# Side-chain changes in a minibinder against an Immunity protein 63 domain-containing protein

The target is an Immunity protein 63 domain-containing protein from Actinomycetes.

Target sequence: MMTGFVDEIEATIGRILSDRGLVLIETFDGSDSGGRKLNVAYFANSECKIQIYYWAREAETNCMIGLPDAPNEFGLLSKSKKWQFLTRFVKKPDLPLAEIAEQARLELVSFANPLEWVGDRIDRFYDVALAGMKKRYGG

Starting binder sequence: MSPEIREDEGILLMVLREFAYNDLWEQHGDEEGDDTDPKIVDEKYNKIYQEYKKDADELIEKLVREAQQ

Predicted complex (target, then binder):
């Protein structure tokens, strides 16, 4: 039996989540439509939801934010405006896109594992992302 | 079995998916009518992503050439 994805999240970034009152509310441990492993963990507080996922098809670990009414779905593939990346409201540097993407890649690989990188993104961008979500998509 | 994705390329593509997703919703900021059709949203996303991927392929080729010198 593999170590649970949620266990790795708690061990790696549990404090970052708990400092923000984010509590696990649901998990998905299964497959995408192509039969490849998909793990999604949903955390919530009174103001938002955070999903943290591993998508084996692309070897991708990342996270997204939604307001409390966001349905618990894999946001990247549902392509719903109710799930956004934490960087949605962050201004891109004035550089060619490929160079910005390379800088982001180098930042990610500087972490011991992708979940530490996710934790860093929550730590840095959560407040801006939540404010943006409320302003743009709040009722 | 999917083709093996090189670590460098896989991470770069992940970053580009995030940028394309952000750009999709910036361009689609005002929801109206047919914007909720998943097929239309997916088509717009894929167009944005392919442009970003084209730029990434060129960067990767440049980095490989430079490393060989």
């Amino acid at each position: 039996m593999m170590t649970g994805f949620v266990d790795e999240i708690e061990a790696t970034i549990g404090r970052i989540l708990s400092d923000r009152g984010l509590v696990l509310i649901e998990t998905f441990d299964g497959s995408d439509s192509g039969g490849r492993k998909l793990n999604v963990a949903y955390f919530a507080n009174s103001e938002c939801k955070i999903q943290i996922y591993y998508w084996a098809r692309e070897a991708e670990t990342n996270c997204m934010i939604g307001l409390p009414d966001a349905p618990n779905e894999f946001g990247l593939l549902s392509k719903s405006k109710k799930w956004q990346f934490l960087t949605r409201f962050v201004k891109k540097p004035d550089l060619p896109l490929a160079e910005i993407a390379e800088q982001a890649r180098l930042e990610l690989v500087s972490f011991a594992n992708p979940l530490e990188w996710v934790g860093d993104r929550i730590d840095r961008f959560y407040d801006v992302a939540l404010a943006g979500m409320k302003k743009r998509y709040g009722g | 079995m999917s083709p093996e994705i090189r670590e460098d390329e896989g991470i770069l593509l992940m970053v580009l998916r995030e940028f394309a997703y952000n750009d999709l919703w910036e361009q689609h900021g005002d929801e109206e009518g047919d914007d909720t059709d998943p097929k239309i949203v997916d088509e717009k996303y894929n167009k944005i992503y392919q442009e970003y991927k084209k730029d990434a392929d060129e960067l990767i080729e440049k980095l490989v050439r430079e490393a060989q010198q």

All structures and binding effects described here are computed predictions, and none is an experimental measurement.

## 1. Position 42

The variant with glutamine in place of the binder's Asp42 is predicted to bind about as well as its parent, the starting design. Asp42, in the second helix, forms a salt bridge with target Lys79. Glutamine keeps only a packing contact there, and binder Tyr21 loses a hydrogen bond to the backbone of target Gly75. The charge pair appears dispensable, but the change is not kept.

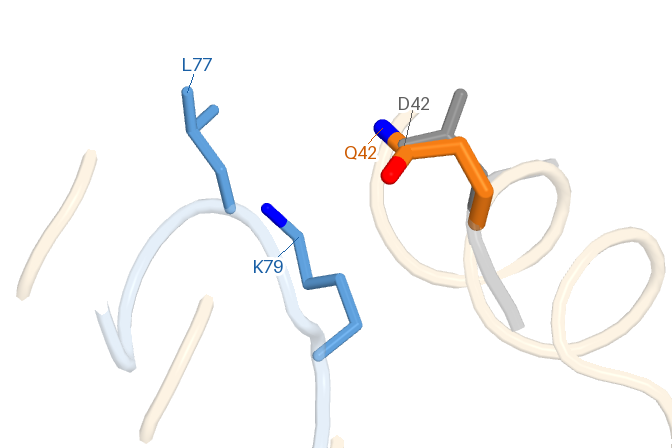
Glutamine (orange) in place of Asp42 (gray), with target Leu77 and Lys79 (blue). These views use one predicted model apiece and draw its polar contacts as dashes; the text follows the consensus of the predictions, so the two can differ.

## 2. Position 45

The predicted affinity conferred by aspartate in place of Tyr45 falls far below that of the parent. The tyrosine packs against target Lys79 from the second helix, whereas aspartate makes no lasting contact despite its complementary charge. Binder Tyr21 also loses its hydrogen bond to the backbone of target Ser80, and binder Phe19 shifts from target Ala101 to Lys92. The large ring may support the neighbouring interface in a way that a short acid cannot.

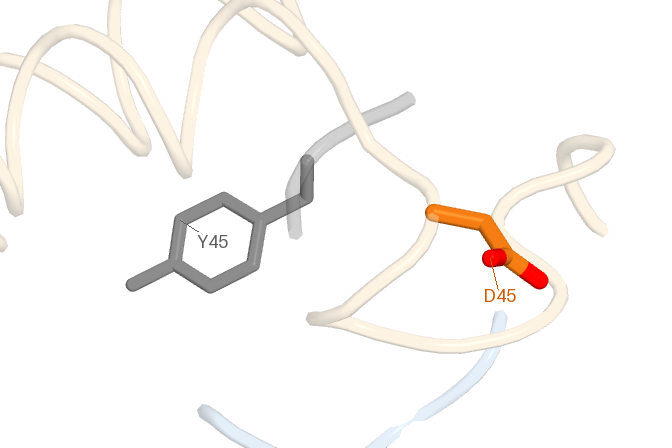
Aspartate in place of Tyr45, with the parent superimposed on the variant's pose.

## 3. Positions 17, 18, 22 and 42

The variant with isoleucine in place of Arg17, serine in place of Glu18, tyrosine in place of Asn22 and tryptophan in place of Asp42 shows greatly reduced predicted binding. In the parent's first helix, Arg17 pairs with target Glu58 and Glu60. Binder Glu18 pairs with target Arg121 and hydrogen-bonds to Asn62 and Thr87, and binder Asn22 bonds to the same threonine. Removing this polar network is a plausible cause, but the variant cannot be placed reliably on the target, and no single change can be blamed.

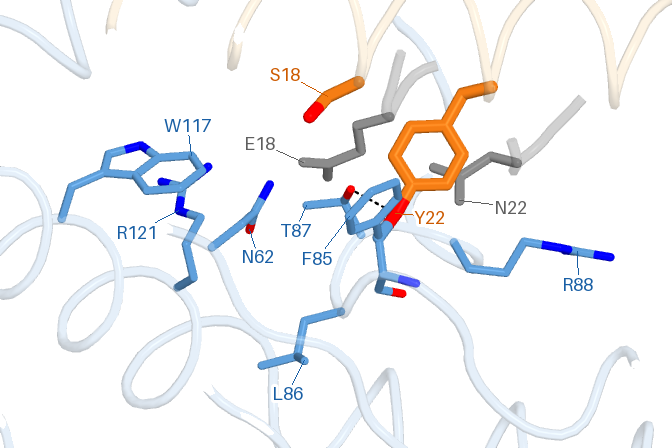
Tyrosine in place of Asn22 and serine in place of Glu18, with target Asn62, Thr87, Arg88 and Arg121.

## 4. Position 59

With phenylalanine in place of Leu59, the binder is expected to hold the target about equally well. Leucine, in the second helix, rests against target Ala98 and Glu102, while phenylalanine rests against Ala98 alone. Extra hydrophobic bulk seems to be tolerated without benefit, and the parent stands.

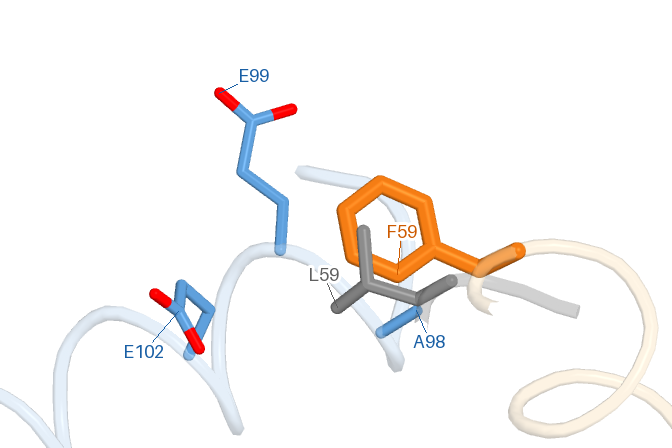
Phenylalanine in place of Leu59, with target Ala98, Glu99 and Glu102.

## 5. Positions 12, 18, 42 and 52

Proline in place of both Leu12 and Asp42, aspartate in place of Glu18 and leucine in place of Tyr52 confer a computed affinity far below the parent's. In the parent, Leu12 lies against target Ala101 and Arg105, and Tyr52 against target Leu97. No dependable bound arrangement emerges for the variant. Proline lacks the backbone hydrogen-bond donor that a helix uses, so both helices may be distorted, and aspartate may be too short to reach the partners of Glu18.

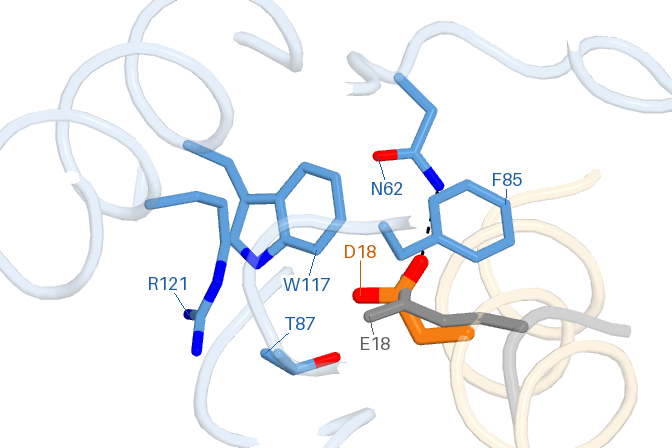
Aspartate in place of Glu18, with target Asn62, Thr87 and Arg121.

## 6. Positions 22, 29, 42 and 52

The variant with glutamate in place of Asn22, tryptophan in place of Gly29, arginine in place of Asp42 and glutamine in place of Tyr52 shows much weaker modelled binding. Its position on the target is uncertain, so only the parent's contacts offer clues. Gly29 just grazes target Arg136 and may have little room for a large ring, while arginine at position 42 would bring a like charge toward target Lys79. The contacts with target Thr87 and Leu97 may suffer too.

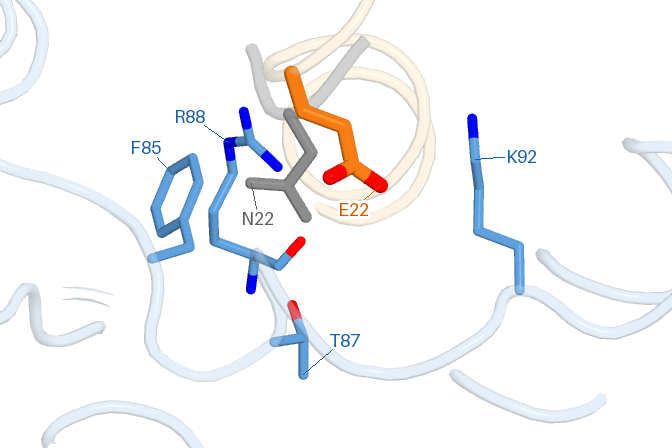
Glutamate in place of Asn22, with target Phe85, Thr87, Arg88 and Lys92.

## 7. Positions 12, 18, 31 and 52

The variant with lysine in place of Leu12, serine in place of Glu18, tyrosine in place of Glu31 and phenylalanine in place of Tyr52 is predicted to bind far worse. Again there is no trustworthy model of the complex. Lysine would put a positive charge beside target Arg105, and serine cannot form a salt bridge with target Arg121. Either could contribute, but the changes are not separated.

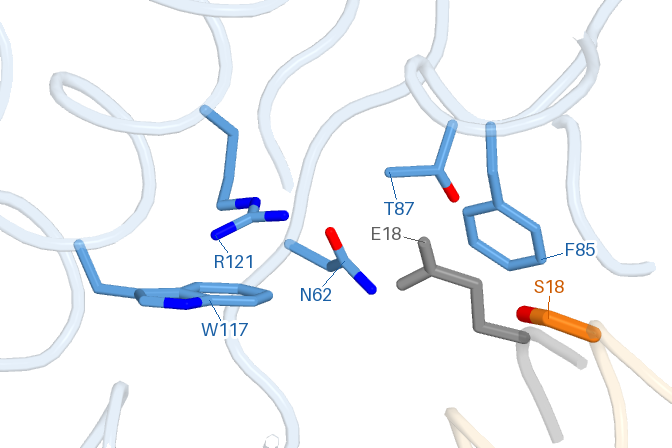
Serine in place of Glu18, with target Asn62, Thr87 and Arg121.

## 8. Position 31

The predicted affinity conferred by aspartate in place of Glu31 roughly equals that of the parent. Both acids, at the end of the first helix, only brush target Lys81, which may be why side-chain length matters little. The starting design remains the parent.

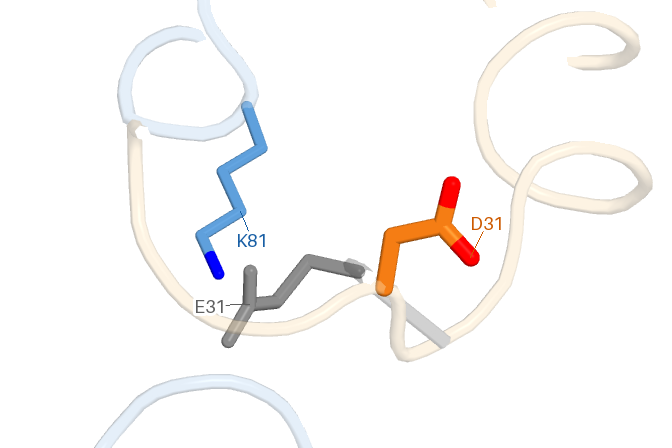
Aspartate in place of Glu31, with target Lys81.

## 9. Position 32

The variant with isoleucine in place of Glu32 shows improved predicted binding. The glutamate sits in the loop between the helices and has no stable contact with the target. After the change, the backbones of binder Ile32 and Gly29 both hydrogen-bond to target Lys81, while binder Phe19 leaves target Ala101. Since the new bonds use the main chain, isoleucine may act by altering the loop's shape. This variant becomes the parent.

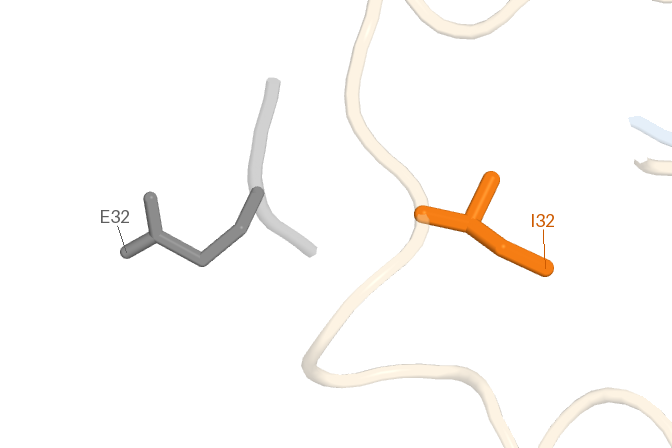
Isoleucine in place of Glu32, with the previous binder superimposed on the variant's pose.

## 10. Position 16

With isoleucine in place of Leu16, the binder is predicted to bind the target better. Both side chains pack against target Leu97 from the first helix, so the contacts do not explain the gain, although a subtle difference in fit is possible. Ile16 joins Ile32 in the new parent.

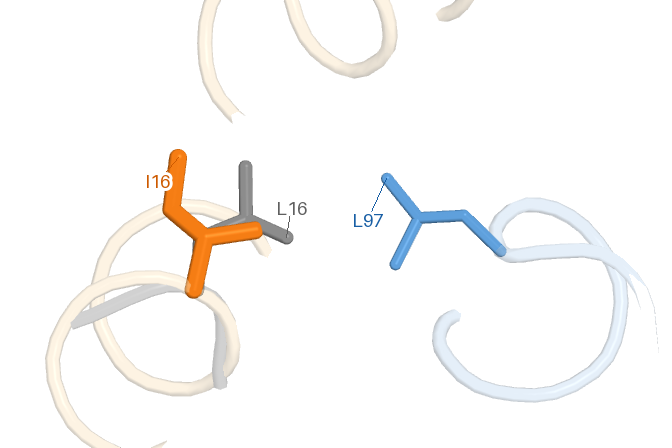
Isoleucine in place of Leu16, with target Leu97.

## 11. Positions 16, 19, 22 and 23

Phenylalanine in place of Ile16, valine in place of Phe19, aspartate in place of Asn22 and asparagine in place of Asp23 confer a modelled affinity that trails the parent's by a wide margin. Phe16 reaches target Ala101 as well as Leu97, but Val19 meets only Leu97, where the parent's ring covers target Lys92 and Ile100. The salt bridge to Lys92 passes from binder position 23 to Asp22, and the hydrogen bond from position 22 to target Thr87 disappears. Binder Trp25 also stops packing against target Arg88, while binder Met14 gains target Asn62. The lost packing and hydrogen bond may together outweigh the additions.

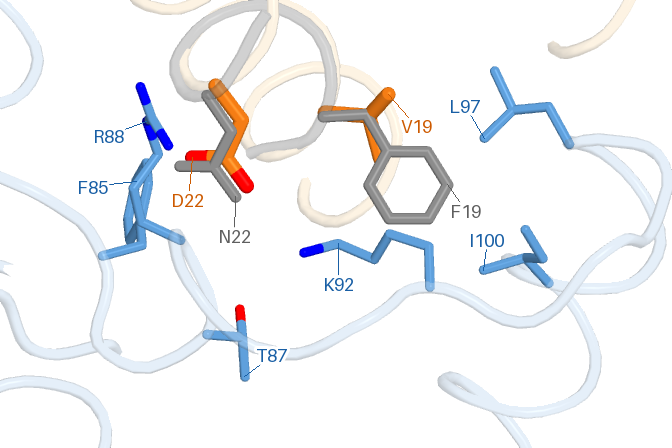
Aspartate in place of Asn22 and valine in place of Phe19, with target Thr87, Arg88, Lys92, Leu97 and Ile100.

## 12. Position 15

The variant with glutamate in place of Val15 shows essentially unchanged predicted binding. Valine, in the first helix, only skims target Ile100 and Ala104, and the longer glutamate packs against Ala104. The closer contact may offset the cost of placing a charge beside nonpolar residues. Valine is retained.

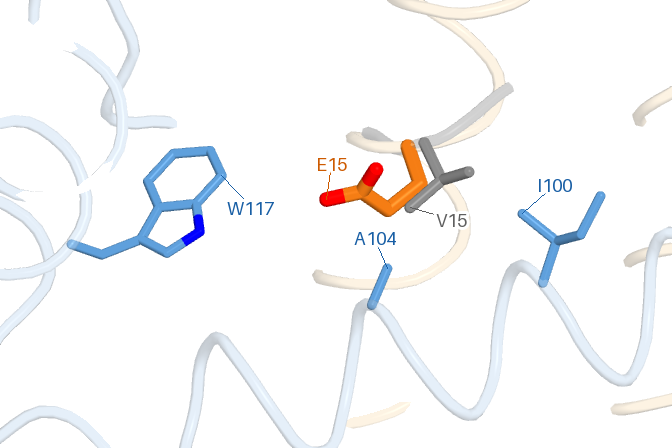
Glutamate in place of Val15, with target Ile100, Ala104 and Trp117.

## 13. Position 25, phenylalanine

The variant with phenylalanine in place of Trp25 is expected to bind about as well as the parent. The smaller ring still lies along target Lys79, Ser80, Lys81 and Gln84, and the backbone hydrogen bond with target Arg88 persists, although packing against that arginine is lost. Binder Gly29 and Ile32 lose their bonds to target Lys81. In possible compensation, binder Leu24 meets target Lys79 and binder Asp34 pairs with target Lys82. The change is not kept.

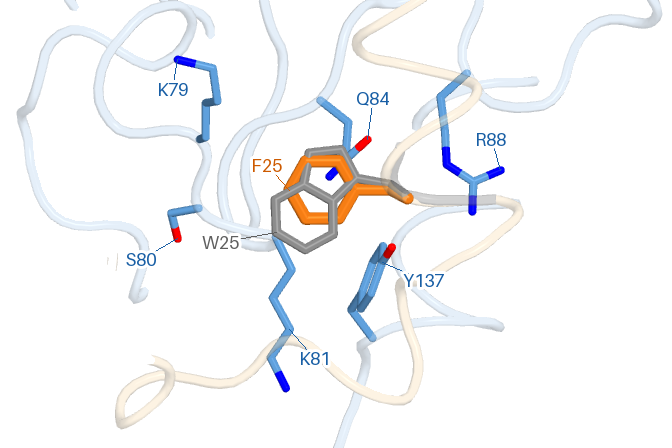
Phenylalanine in place of Trp25, with target Lys79, Ser80, Lys81, Gln84 and Arg88.

## 14. Position 25, tyrosine

The computed affinity conferred by tyrosine in place of Trp25 is about equal to the parent's. Tyrosine preserves most of the packing and adds hydrogen bonds to the backbone of target Lys79 and Lys81, but the bonds from binder Gly29 and Ile32 are again lost. This target loop appears to accept different aromatic rings, and tryptophan stays.

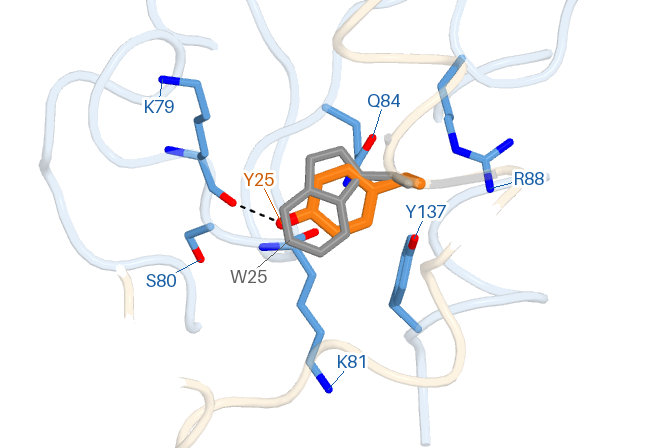
Tyrosine in place of Trp25, with target Lys79, Ser80, Lys81, Gln84 and Arg88.

## 15. Positions 16, 19, 26 and 42

The variant with glutamate in place of Ile16, tyrosine in place of Phe19, arginine in place of Glu26 and glycine in place of Asp42 shows sharply reduced predicted binding. Tyr19 keeps the contacts of phenylalanine, but Glu16 and Gly42 scarcely reach target Leu97 and Lys79, respectively, and binder Gly29 loses its bond to target Lys81. Where Glu26 forms a salt bridge with target Arg88, arginine bonds to the target backbone but sits near the positive charges of Arg88 and Lys92. Repulsion and looser packing may both contribute.

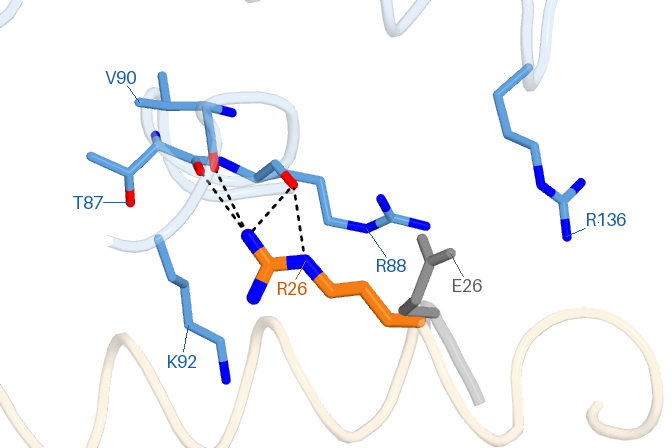
Arginine in place of Glu26, with target Thr87, Arg88, Val90, Lys92 and Arg136.

## 16. Positions 8, 21, 42 and 59

The variant with phenylalanine in place of Asp8, arginine in place of Tyr21, glutamate in place of Asp42 and isoleucine in place of Leu59 is predicted to bind better than the parent. Position 8 moves from target Arg105 to Ala101 and Glu102. Arg21 packs less widely than tyrosine but still meets target Met64 and Phe85. It keeps the hydrogen bonds to the backbone of target Ser80 and Trp83 and exchanges Gly75 for Ser78, a role suited to its donor-rich guanidinium group.

Binder Glu42 rests against target Lys79 without the former salt bridge, and Ile59 reaches target Leu97 as well as Ala98. Elsewhere, binder Arg17 and Pro38 gain packing with target Leu76 and Lys79, respectively, and binder Glu26 gains a salt bridge with target Arg136. The hydrogen bonds from binder Glu18 to target Asn62, and from binder Gly29 and Ile32 to target Lys81, are lost. All four changes are carried forward, and none can be credited alone.

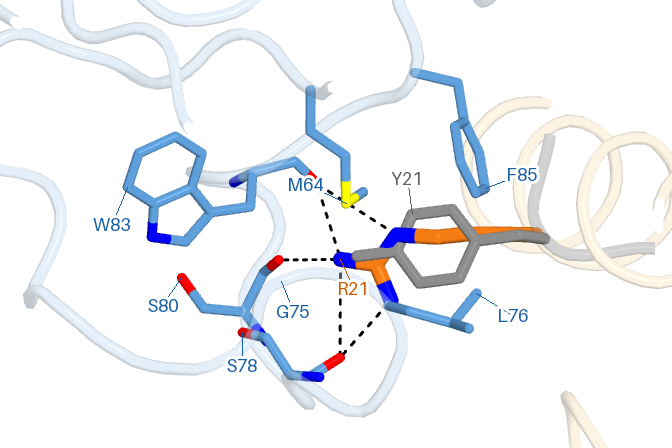
Arginine in place of Tyr21, with target Met64, Gly75, Ser78, Ser80, Trp83 and Phe85.

## The resulting design and the target's preferences

Variant 16 is the best overall and is predicted to bind far better than the starting design, with a confidently modelled interface. It differs from the start by Phe8, Ile16, Arg21, Ile32, Glu42 and Ile59.

Final binder sequence: MSPEIREFEGILLMVIREFARNDLWEQHGDEIGDDTDPKIVEEKYNKIYQEYKKDADEIIEKLVREAQQ

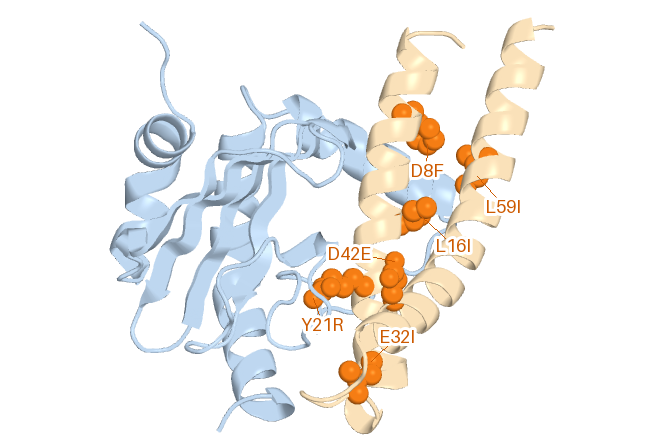
The final complex, with the target in pale blue, the binder in pale orange and the side chains that differ from the start as orange spheres.

The predictions favor a binder whose first helix carries most of the interface. Nonpolar side chains at positions 8, 11, 12, 16 and 19, joined by 59 from the second helix, cover the target helix from Leu97 to Leu108, and binder Met14 meets target Trp117. Complementary charges complete this face: binder Arg17 pairs with target Glu58 and Glu60, while binder Glu18, Asp23 and Glu26 pair with target Arg121, Lys92 and Arg88, respectively. Binder Asn22 adds a hydrogen bond to target Thr87. Support for most of these roles comes from modelled contacts and combined changes.

Along the target loop from Ser78 to Phe85, the predictions favor a long hydrogen-bond donor at binder position 21, an aromatic ring at 25 and tyrosine over aspartate at 45. Isoleucine at 16 and at 32 are the only changes individually predicted to help, while positions 15, 31, 42 and 59 tolerate the single changes tried. The clearest thing to avoid is a short acid in place of Tyr45. Less certainly, the predictions also argue against proline in the helices, shorter side chains at 18 and 19, and positive charges facing the target's lysines and arginines.